The binder covered a largely helical surface near the N-terminus of its target, a helix-turn-helix transcriptional regulator from an unclassified Bradyrhizobium (the sequence may be just one domain). Nonpolar side chains lay along this surface, with charged ones at its edges. Every structure and outcome here reflects how a prediction model saw the interface, and none was measured in a laboratory.

Target sequence: MFLGEIFWKRAILRAMEATRADSKEAVAARLRLLRQVVAGGNQTAFAARLGIEVKRWNNFERGSPLSKEVAILIVQKFPDITLDWLFLGRSDGLTVKRQRELEQAGNSGITPAGRPSSSRGG

Starting binder sequence: NPISEKTLARIIFRALAKADDREEGLRYLKKIERRLRLSPKNRRLLASIIRAAEKGDSPEAIASILIRFVIENDLVDEDFNNFADLDDFDDLLD

Co-folded model of the target and the binder:
Amino acid sequence: MFLGEIFWKRAILRAMEATRADSKEAVAARLRLLRQVVAGGNQTAFAARLGIEVKRWNNFERGSPLSKEVAILIVQKFPDITLDWLFLGRSDGLTVKRQRELEQAGNSGITPAGRPSSSRGG
Amino acid sequence: NPISEKTLARIIFRALAKADDREEGLRYLKKIERRLRLSPKNRRLLASIIRAAEKGDSPEAIASILIRFVIENDLVDEDFNNFADLDDFDDLLD
């Protein structure tokens, strides 16, 4: 095995760790979805509901590792959200209604502000 | 019918990870471009990755294009980065 071949594959695989469901990037993306579902664009209101500073909340949305303390606050304040969803992206413990809401928020380019020109045939 | 964004992203990931170097990665990406029916959005993603590879961008920079697409389009789930499933696409790259 040549060193150059090792570097290419390792570099690709290491970089793509960001797409693991348990990566800090994926957790941050789900936190943004949750905030959008329950508070729209209002990070300040969302952070206030959890009892934490908005700067701290924004750090989690930007990829800081979600703390155990804040994860517990989330599931206490929103009992239809699960730790499995927050940390692993598993939806099987969510209600059907919550799953649908989170899916719609994730598809925001399809539903809300990004729908200017597409036809809606079927 | 055009393939989904998630399916394309997984196939591109497999192609880049399977390749031994940039030249082989680029050959795989061009096969994907020729062999699959792609929506305009998917075609733009693949074209930008091919362009980055042709320009000599690092593997990290090339992967970053894919990663941004995956995260911004909410394509991550528990199976997205499952390497065992990536072998199912090897026939596409032959």

Each candidate made one or more swaps in the working design, the best binder so far, and was compared with it.

## Candidate 1: positions 67 and 77

The swaps were I to L at position 67 and D to W at position 77. In binder helix 4, I67 lay against target A15, M16 and A18, while the loop residue D77 grazed target A21. The pair was predicted to be harmful and was dropped. The model could not place this binder with confidence, so neither swap could be singled out.

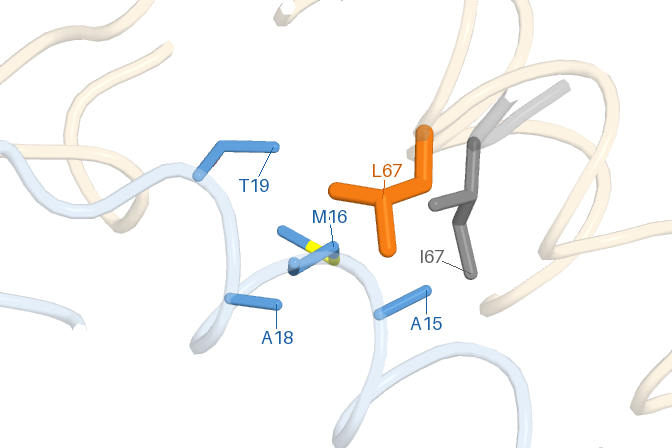
I to L at position 67, with the old side chain gray, the new one orange, and target A15, M16, A18 and T19 blue. Here and below, any dashes link polar atoms that lie close in one sampled model; the description keeps to bonds found in a majority of the models.

## Candidate 2: positions 17, 66, 78 and 83

This candidate combined A to L at position 17, L to T at 66, E to S at 78 and F to H at 83. A17, in helix 1, brushed target K9, I12 and L13; L66 rested on target M16; E78 skimmed target A21 and R90; and F83 had no consistent partner.

The prediction marked the set as harmful. L17 gained nonpolar contacts and a backbone hydrogen bond to target K9, but binder positions 66 and 67 both lost target M16, and P59 lost target I12. Those losses may have outweighed the gains.

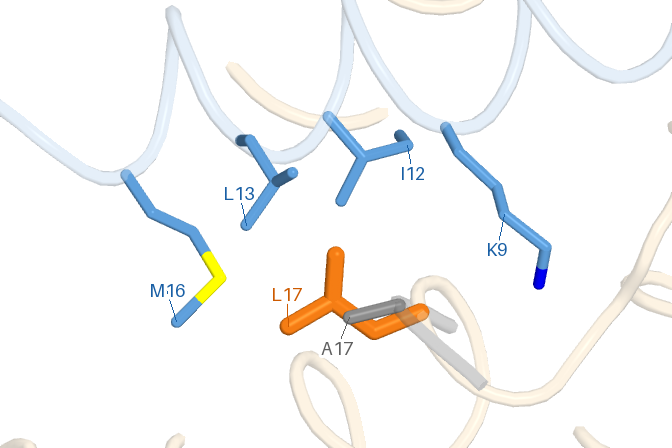
A to L at position 17, beside target K9, I12, L13 and M16.

## Candidate 3: positions 19 and 80

Two loop residues changed, A to G at position 19 and F to E at position 80. A19 had lightly touched target W8 and K9, and F80 had leaned on target T19. Together they were predicted to be very harmful, and no reliable binding arrangement emerged. Glycine could have loosened its loop, or glutamate could have been a poor substitute for a contacting ring.

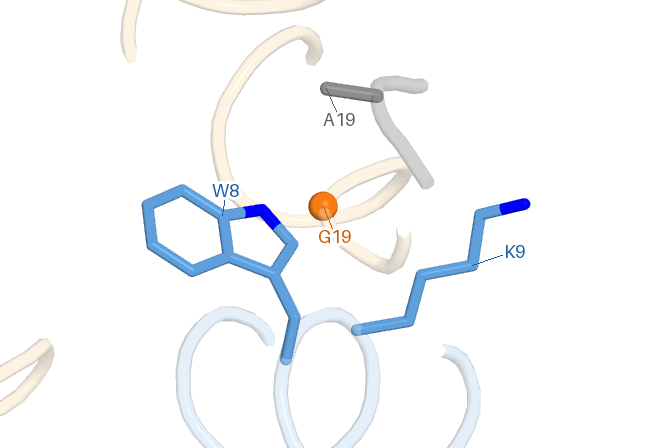
A to G at position 19, overlaid on the earlier pose near target W8 and K9.

## Candidate 4: positions 21, 59, 78 and 83

Here the swaps were D to Y at position 21, P to A at 59, E to F at 78 and F to R at 83. Only P59, in helix 4, had substantial contacts, with target W8, A11 and I12. The combination came out as very harmful in the prediction, with the binder's placement uncertain. Losing the proline ring was one plausible cause among several.

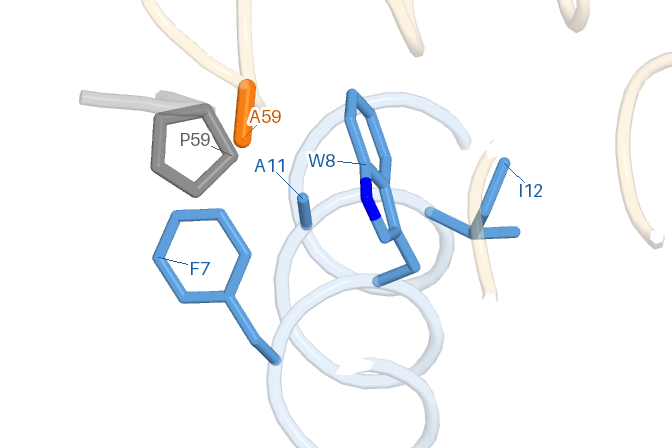
P to A at position 59, with target F7, W8, A11 and I12.

## Candidate 5: positions 17 and 70

A to N at position 17 came with V to F at position 70. A17 sat at the margin of target K9, I12 and L13, and V70 met target T19 from helix 4. These swaps were predicted to be strongly harmful. No trustworthy complex was obtained, though both swaps added bulk and might have crowded the interface.

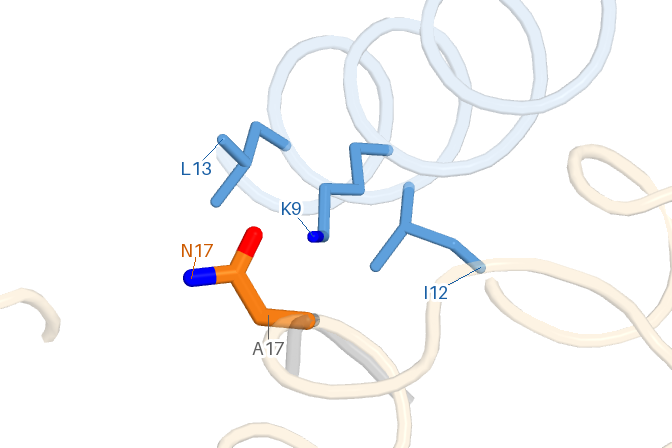
A to N at position 17, superimposed on the earlier pose beside target K9, I12 and L13.

## Candidate 6: positions 21, 67, 76 and 78

The swaps were D to K at position 21, I to A at 67, V to G at 76 and E to F at 78. I67 covered target A15, M16 and A18, V76 touched target T19 and A21, and the other two made only glancing contacts. A harmful effect was predicted, without a dependable placement. Trimming two nonpolar contact residues at once may have removed too much surface.

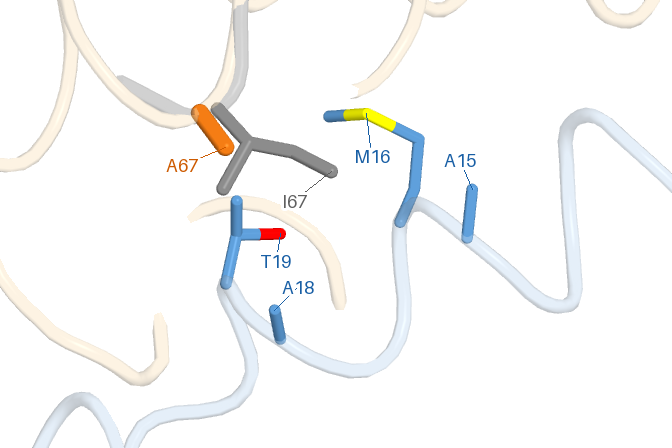
I to A at position 67, laid onto the earlier pose with target A15, M16, A18 and T19.

## Candidate 7: position 62

The only swap was I to M at position 62, where the helix 4 isoleucine lay against target W8. It was predicted to be very harmful, so the starting binder remained the working design. The model no longer settled on a complex. Methionine is also nonpolar, which suggested that the stiffer, branched shape of isoleucine mattered, either against the tryptophan or within the binder's fold.

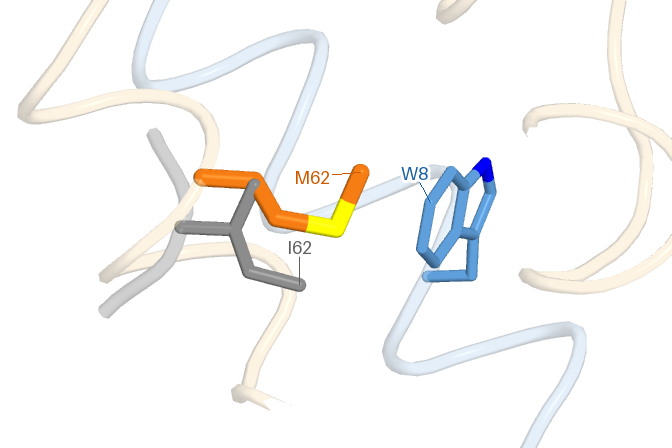
I to M at position 62, next to target W8.

## Candidate 8: positions 25, 67, 71 and 81

This candidate made G to A at position 25, I to S at 67, I to F at 71 and N to F at 81. G25, in helix 2, had no regular partner. I67 met target A15, M16 and A18, I71 reached target E25, and the loop residue N81 grazed target M16, T19 and R20.

The set was predicted to be helpful and became the working design. A25 touched target W8, and S67 hydrogen-bonded to target T19. F71 spread across target T19, E25, A26 and A29, while F81 settled against target M16, T19 and R20. Binder P59, L66 and F80 each lost a contact. Two rings burying surface around target T19, with a serine satisfying its polar character, offered a likely explanation, though no swap was tested alone.

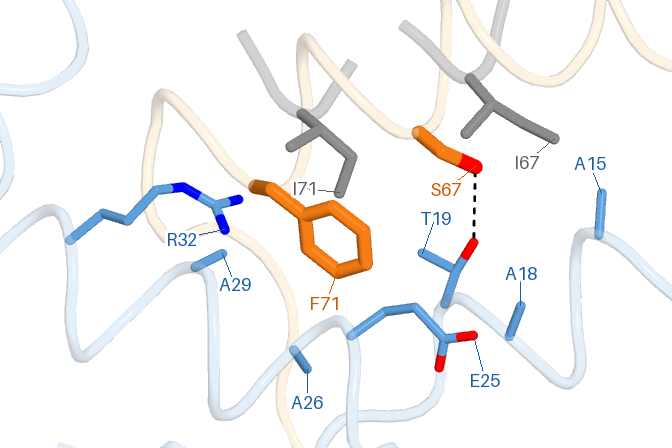
I to F at position 71 and I to S at 67, with target A15, A18, T19, E25, A26 and A29.

## Candidate 9: position 78

The swap was E to P at position 78. In the working design, this loop glutamate now lay against target R90 and formed a salt bridge with it. Proline was predicted to be very helpful and was carried forward. It nestled against target L88 and R90, although binder V70 lost target T19. Exposed salt bridges often contribute little because water competes for both charges, and proline probably offered more by stiffening the loop and covering a leucine.

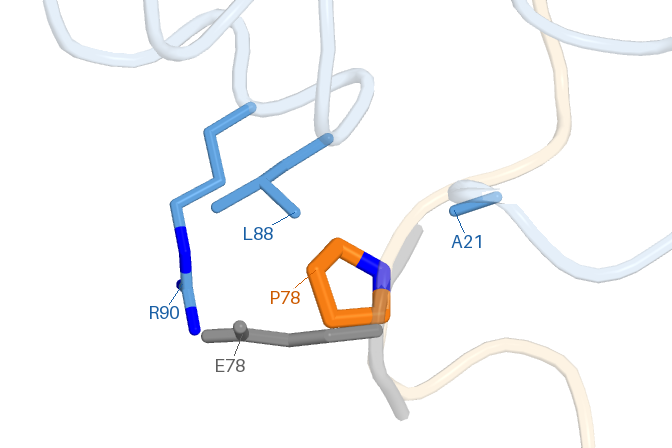
E to P at position 78, with target A21, L88 and R90.

## Candidate 10: positions 72 and 74

Two acids became amides, E to Q at position 72 and D to N at position 74. E72, in helix 4, skimmed target L33, G106 and N107. The loop residue D74 touched target L33 and W85 and hydrogen-bonded to the latter.

Predicted to be helpful, both swaps joined the working design. N74 kept the same contacts, Q72 stayed peripheral, and binder V76 gained contact with target T19. The contacts explained little, but neutral amides may have been easier to place near a nonpolar patch than charges.

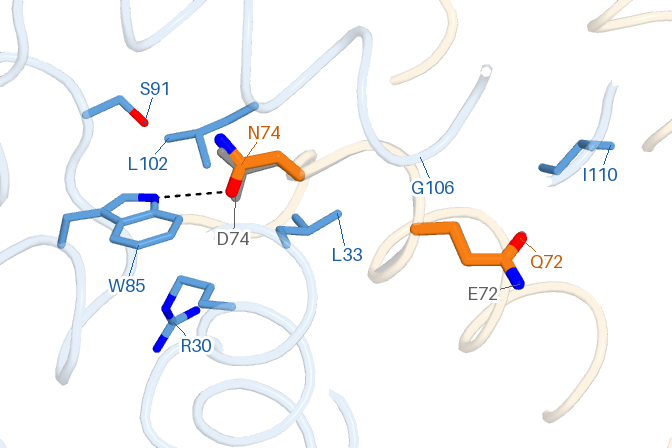
D to N at position 74 and E to Q at 72, near target L33, W85 and G106.

## Candidate 11: position 78

P to E at position 78 put glutamate back where proline touched target L88 and R90. The reversal was predicted to be very harmful, and proline stayed. The salt bridge to target R90 returned, but the contact with target L88 disappeared, as did that of binder V76 with target T19. This supported the inference that shape and rigidity counted for more here than charge pairing.

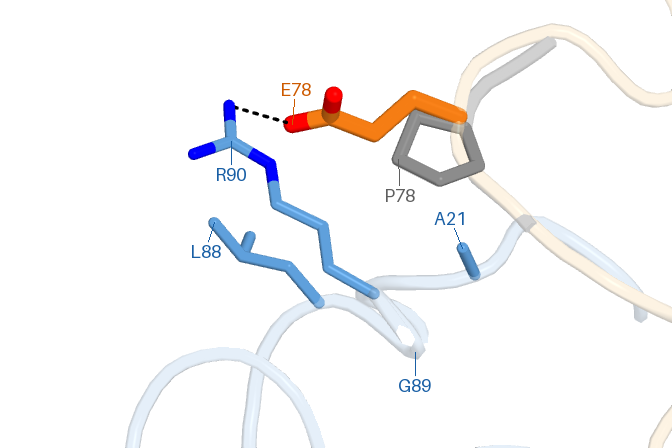
P to E at position 78, with target A21, L88, G89 and R90.

## Candidate 12: positions 19 and 20

The swaps were A to E at position 19 and D to N at position 20. The backbone of A19 hydrogen-bonded to target K9, and D20 formed a salt bridge with that lysine while lying close to the like-charged target E5.

For this pair the predicted effect was strongly harmful. N20 still hydrogen-bonded to target K9, but the backbone bonds from binder positions 17, 18 and 19 vanished, along with the bond from binder N74 to target W85. Relieving the repulsion apparently could not compensate for disturbing the lysine's site.

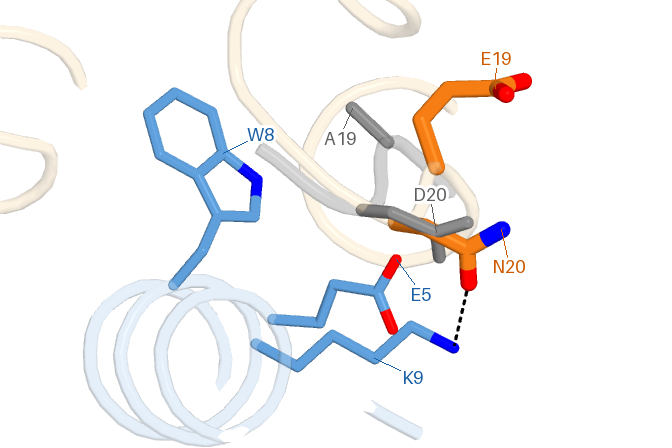
D to N at position 20 and A to E at 19, facing target E5, W8 and K9.

## Candidate 13: positions 18, 19, 20 and 74

This candidate carried K to E at position 18, A to Y at 19, D to W at 20 and N to M at 74. The first three all engaged target K9, and N74 met target L33 and W85.

The model predicted a very harmful result. All three bonds to target K9 were lost, though the Y19 backbone bonded to target W8. M74, lacking an amide, only grazed target W85, L102 and E103. Weakening two separate polar anchors probably explained the decline.

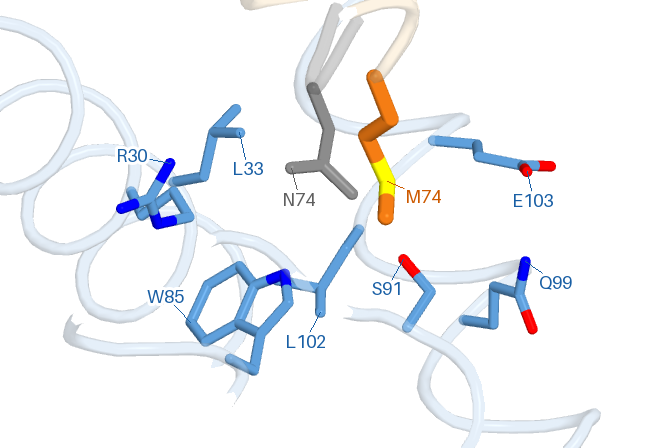
N to M at position 74, among target L33, W85, L102 and E103.

## Candidate 14: position 59

P to W at position 59 replaced a residue seated against target W8 and A11. It was predicted to be highly harmful, leaving the binder without a credible placement. Tryptophan may have been too large, and like the earlier alanine it lacked proline's backbone constraint.

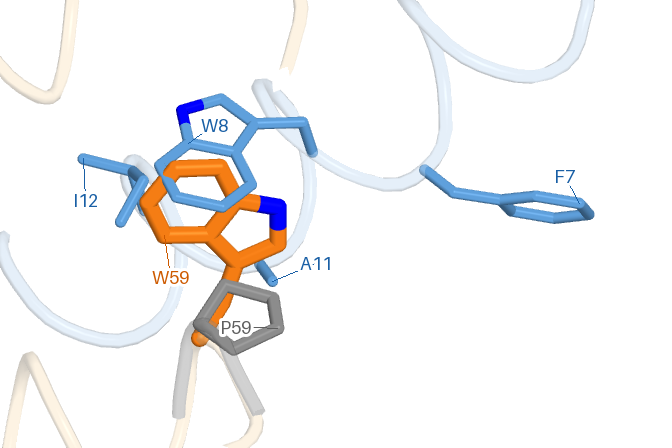
P to W at position 59, overlaid on the earlier pose with target F7, W8, A11 and I12.

## Candidate 15: position 63

The swap was A to Q at position 63, where the helix 4 alanine just reached target I12 and A15. In the prediction, glutamine was very harmful. It touched both residues more fully, and new contacts appeared elsewhere, but binder E60 lost target A11, F71 lost target A29, and N74 lost its hydrogen bond. A long polar side chain in this nonpolar gap may have shifted the whole helix.

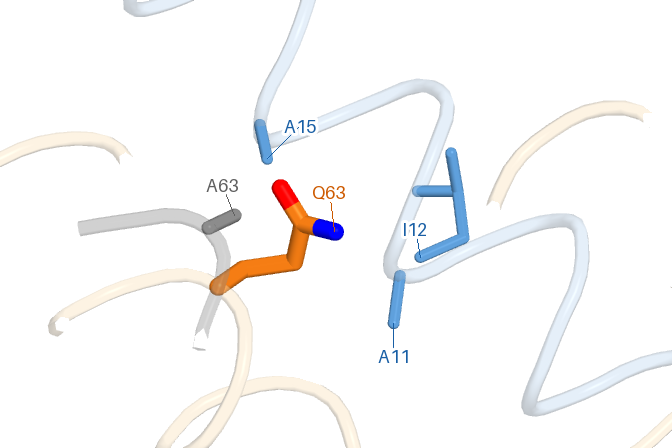
A to Q at position 63, against target A11, I12 and A15.

## Candidate 16: positions 21, 60, 77 and 81

The swaps were D to A at position 21, E to D at 60, D to Y at 77 and F to L at 81. The two aspartates were peripheral, E60 touched target A11, and F81 covered target M16, T19 and R20.

Collectively they were predicted to be very harmful. D60 gained a salt bridge to target R14, but L81 fell short of target R20, and binder K18, S67 and N74 lost hydrogen bonds. The new charge pair seemingly could not offset these scattered losses.

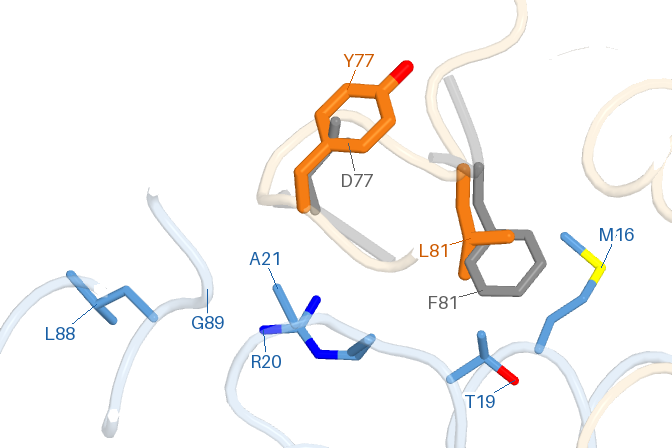
F to L at position 81 and D to Y at 77, with target M16, T19, R20, A21 and G89.

## Candidate 17: positions 71 and 81

F to W at position 71 accompanied F to M at position 81. F71 spanned target T19, E25, A26 and A29, and F81 lay over target M16, T19 and R20. The prediction was again very harmful. W71 kept the same partners, whereas M81, like leucine before it, missed target R20. That hinted at the value of a flat ring beside the arginine, although the bulkier tryptophan could also have been responsible.

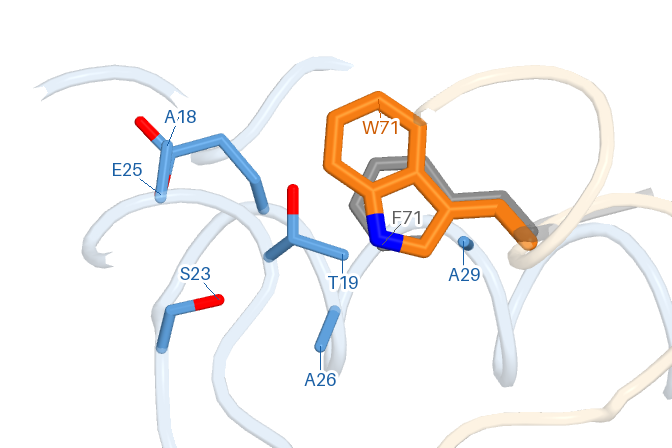
F to W at position 71, with target T19, E25, A26 and A29.

## The resulting design

Candidate 10 was the best overall, combining its own swaps with those of candidates 8 and 9. It had a confidently modelled interface and was predicted to be far better than the start.

Final binder sequence: NPISEKTLARIIFRALAKADDREEALRYLKKIERRLRLSPKNRRLLASIIRAAEKGDSPEAIASILSRFVFQNNLVDPDFFNFADLDDFDDLLD

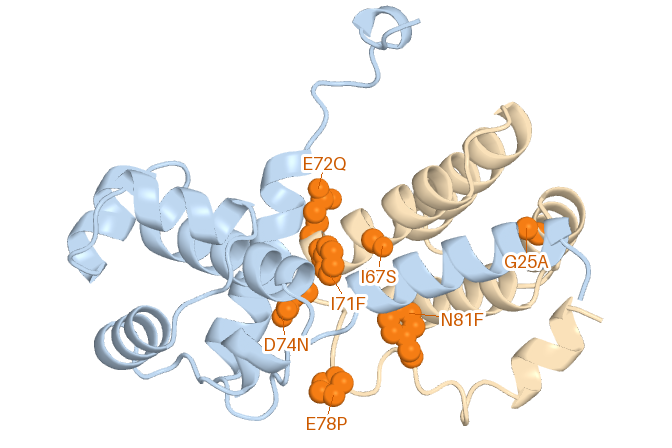
The final complex, with the target pale blue, the binder pale orange, and side chains that differ from the start as orange spheres.

## What this target wanted

Around target W8, A11, I12 and A15, the predictions favored a compact nonpolar fit from binder P59, I62 and A63. Single swaps to larger or more flexible side chains were predicted to be very harmful at all three. At target K9, they favored binder D20 and backbone hydrogen bonds from positions 17 to 19, with alanine at 19.

Around target M16, T19 and R20 and the neighboring helix, they favored phenylalanines at binder positions 71 and 81 with serine at 67, though the evidence came only from grouped swaps. The same caveat applied to the neutral amides at 72 and 74, with N74 hydrogen-bonded to target W85. The clearest gain came from proline at binder position 78, against target L88 and R90.

The predictions argued against crowding the face of helix 4, disturbing the loop that held target K9, or giving up close nonpolar contact for a salt bridge.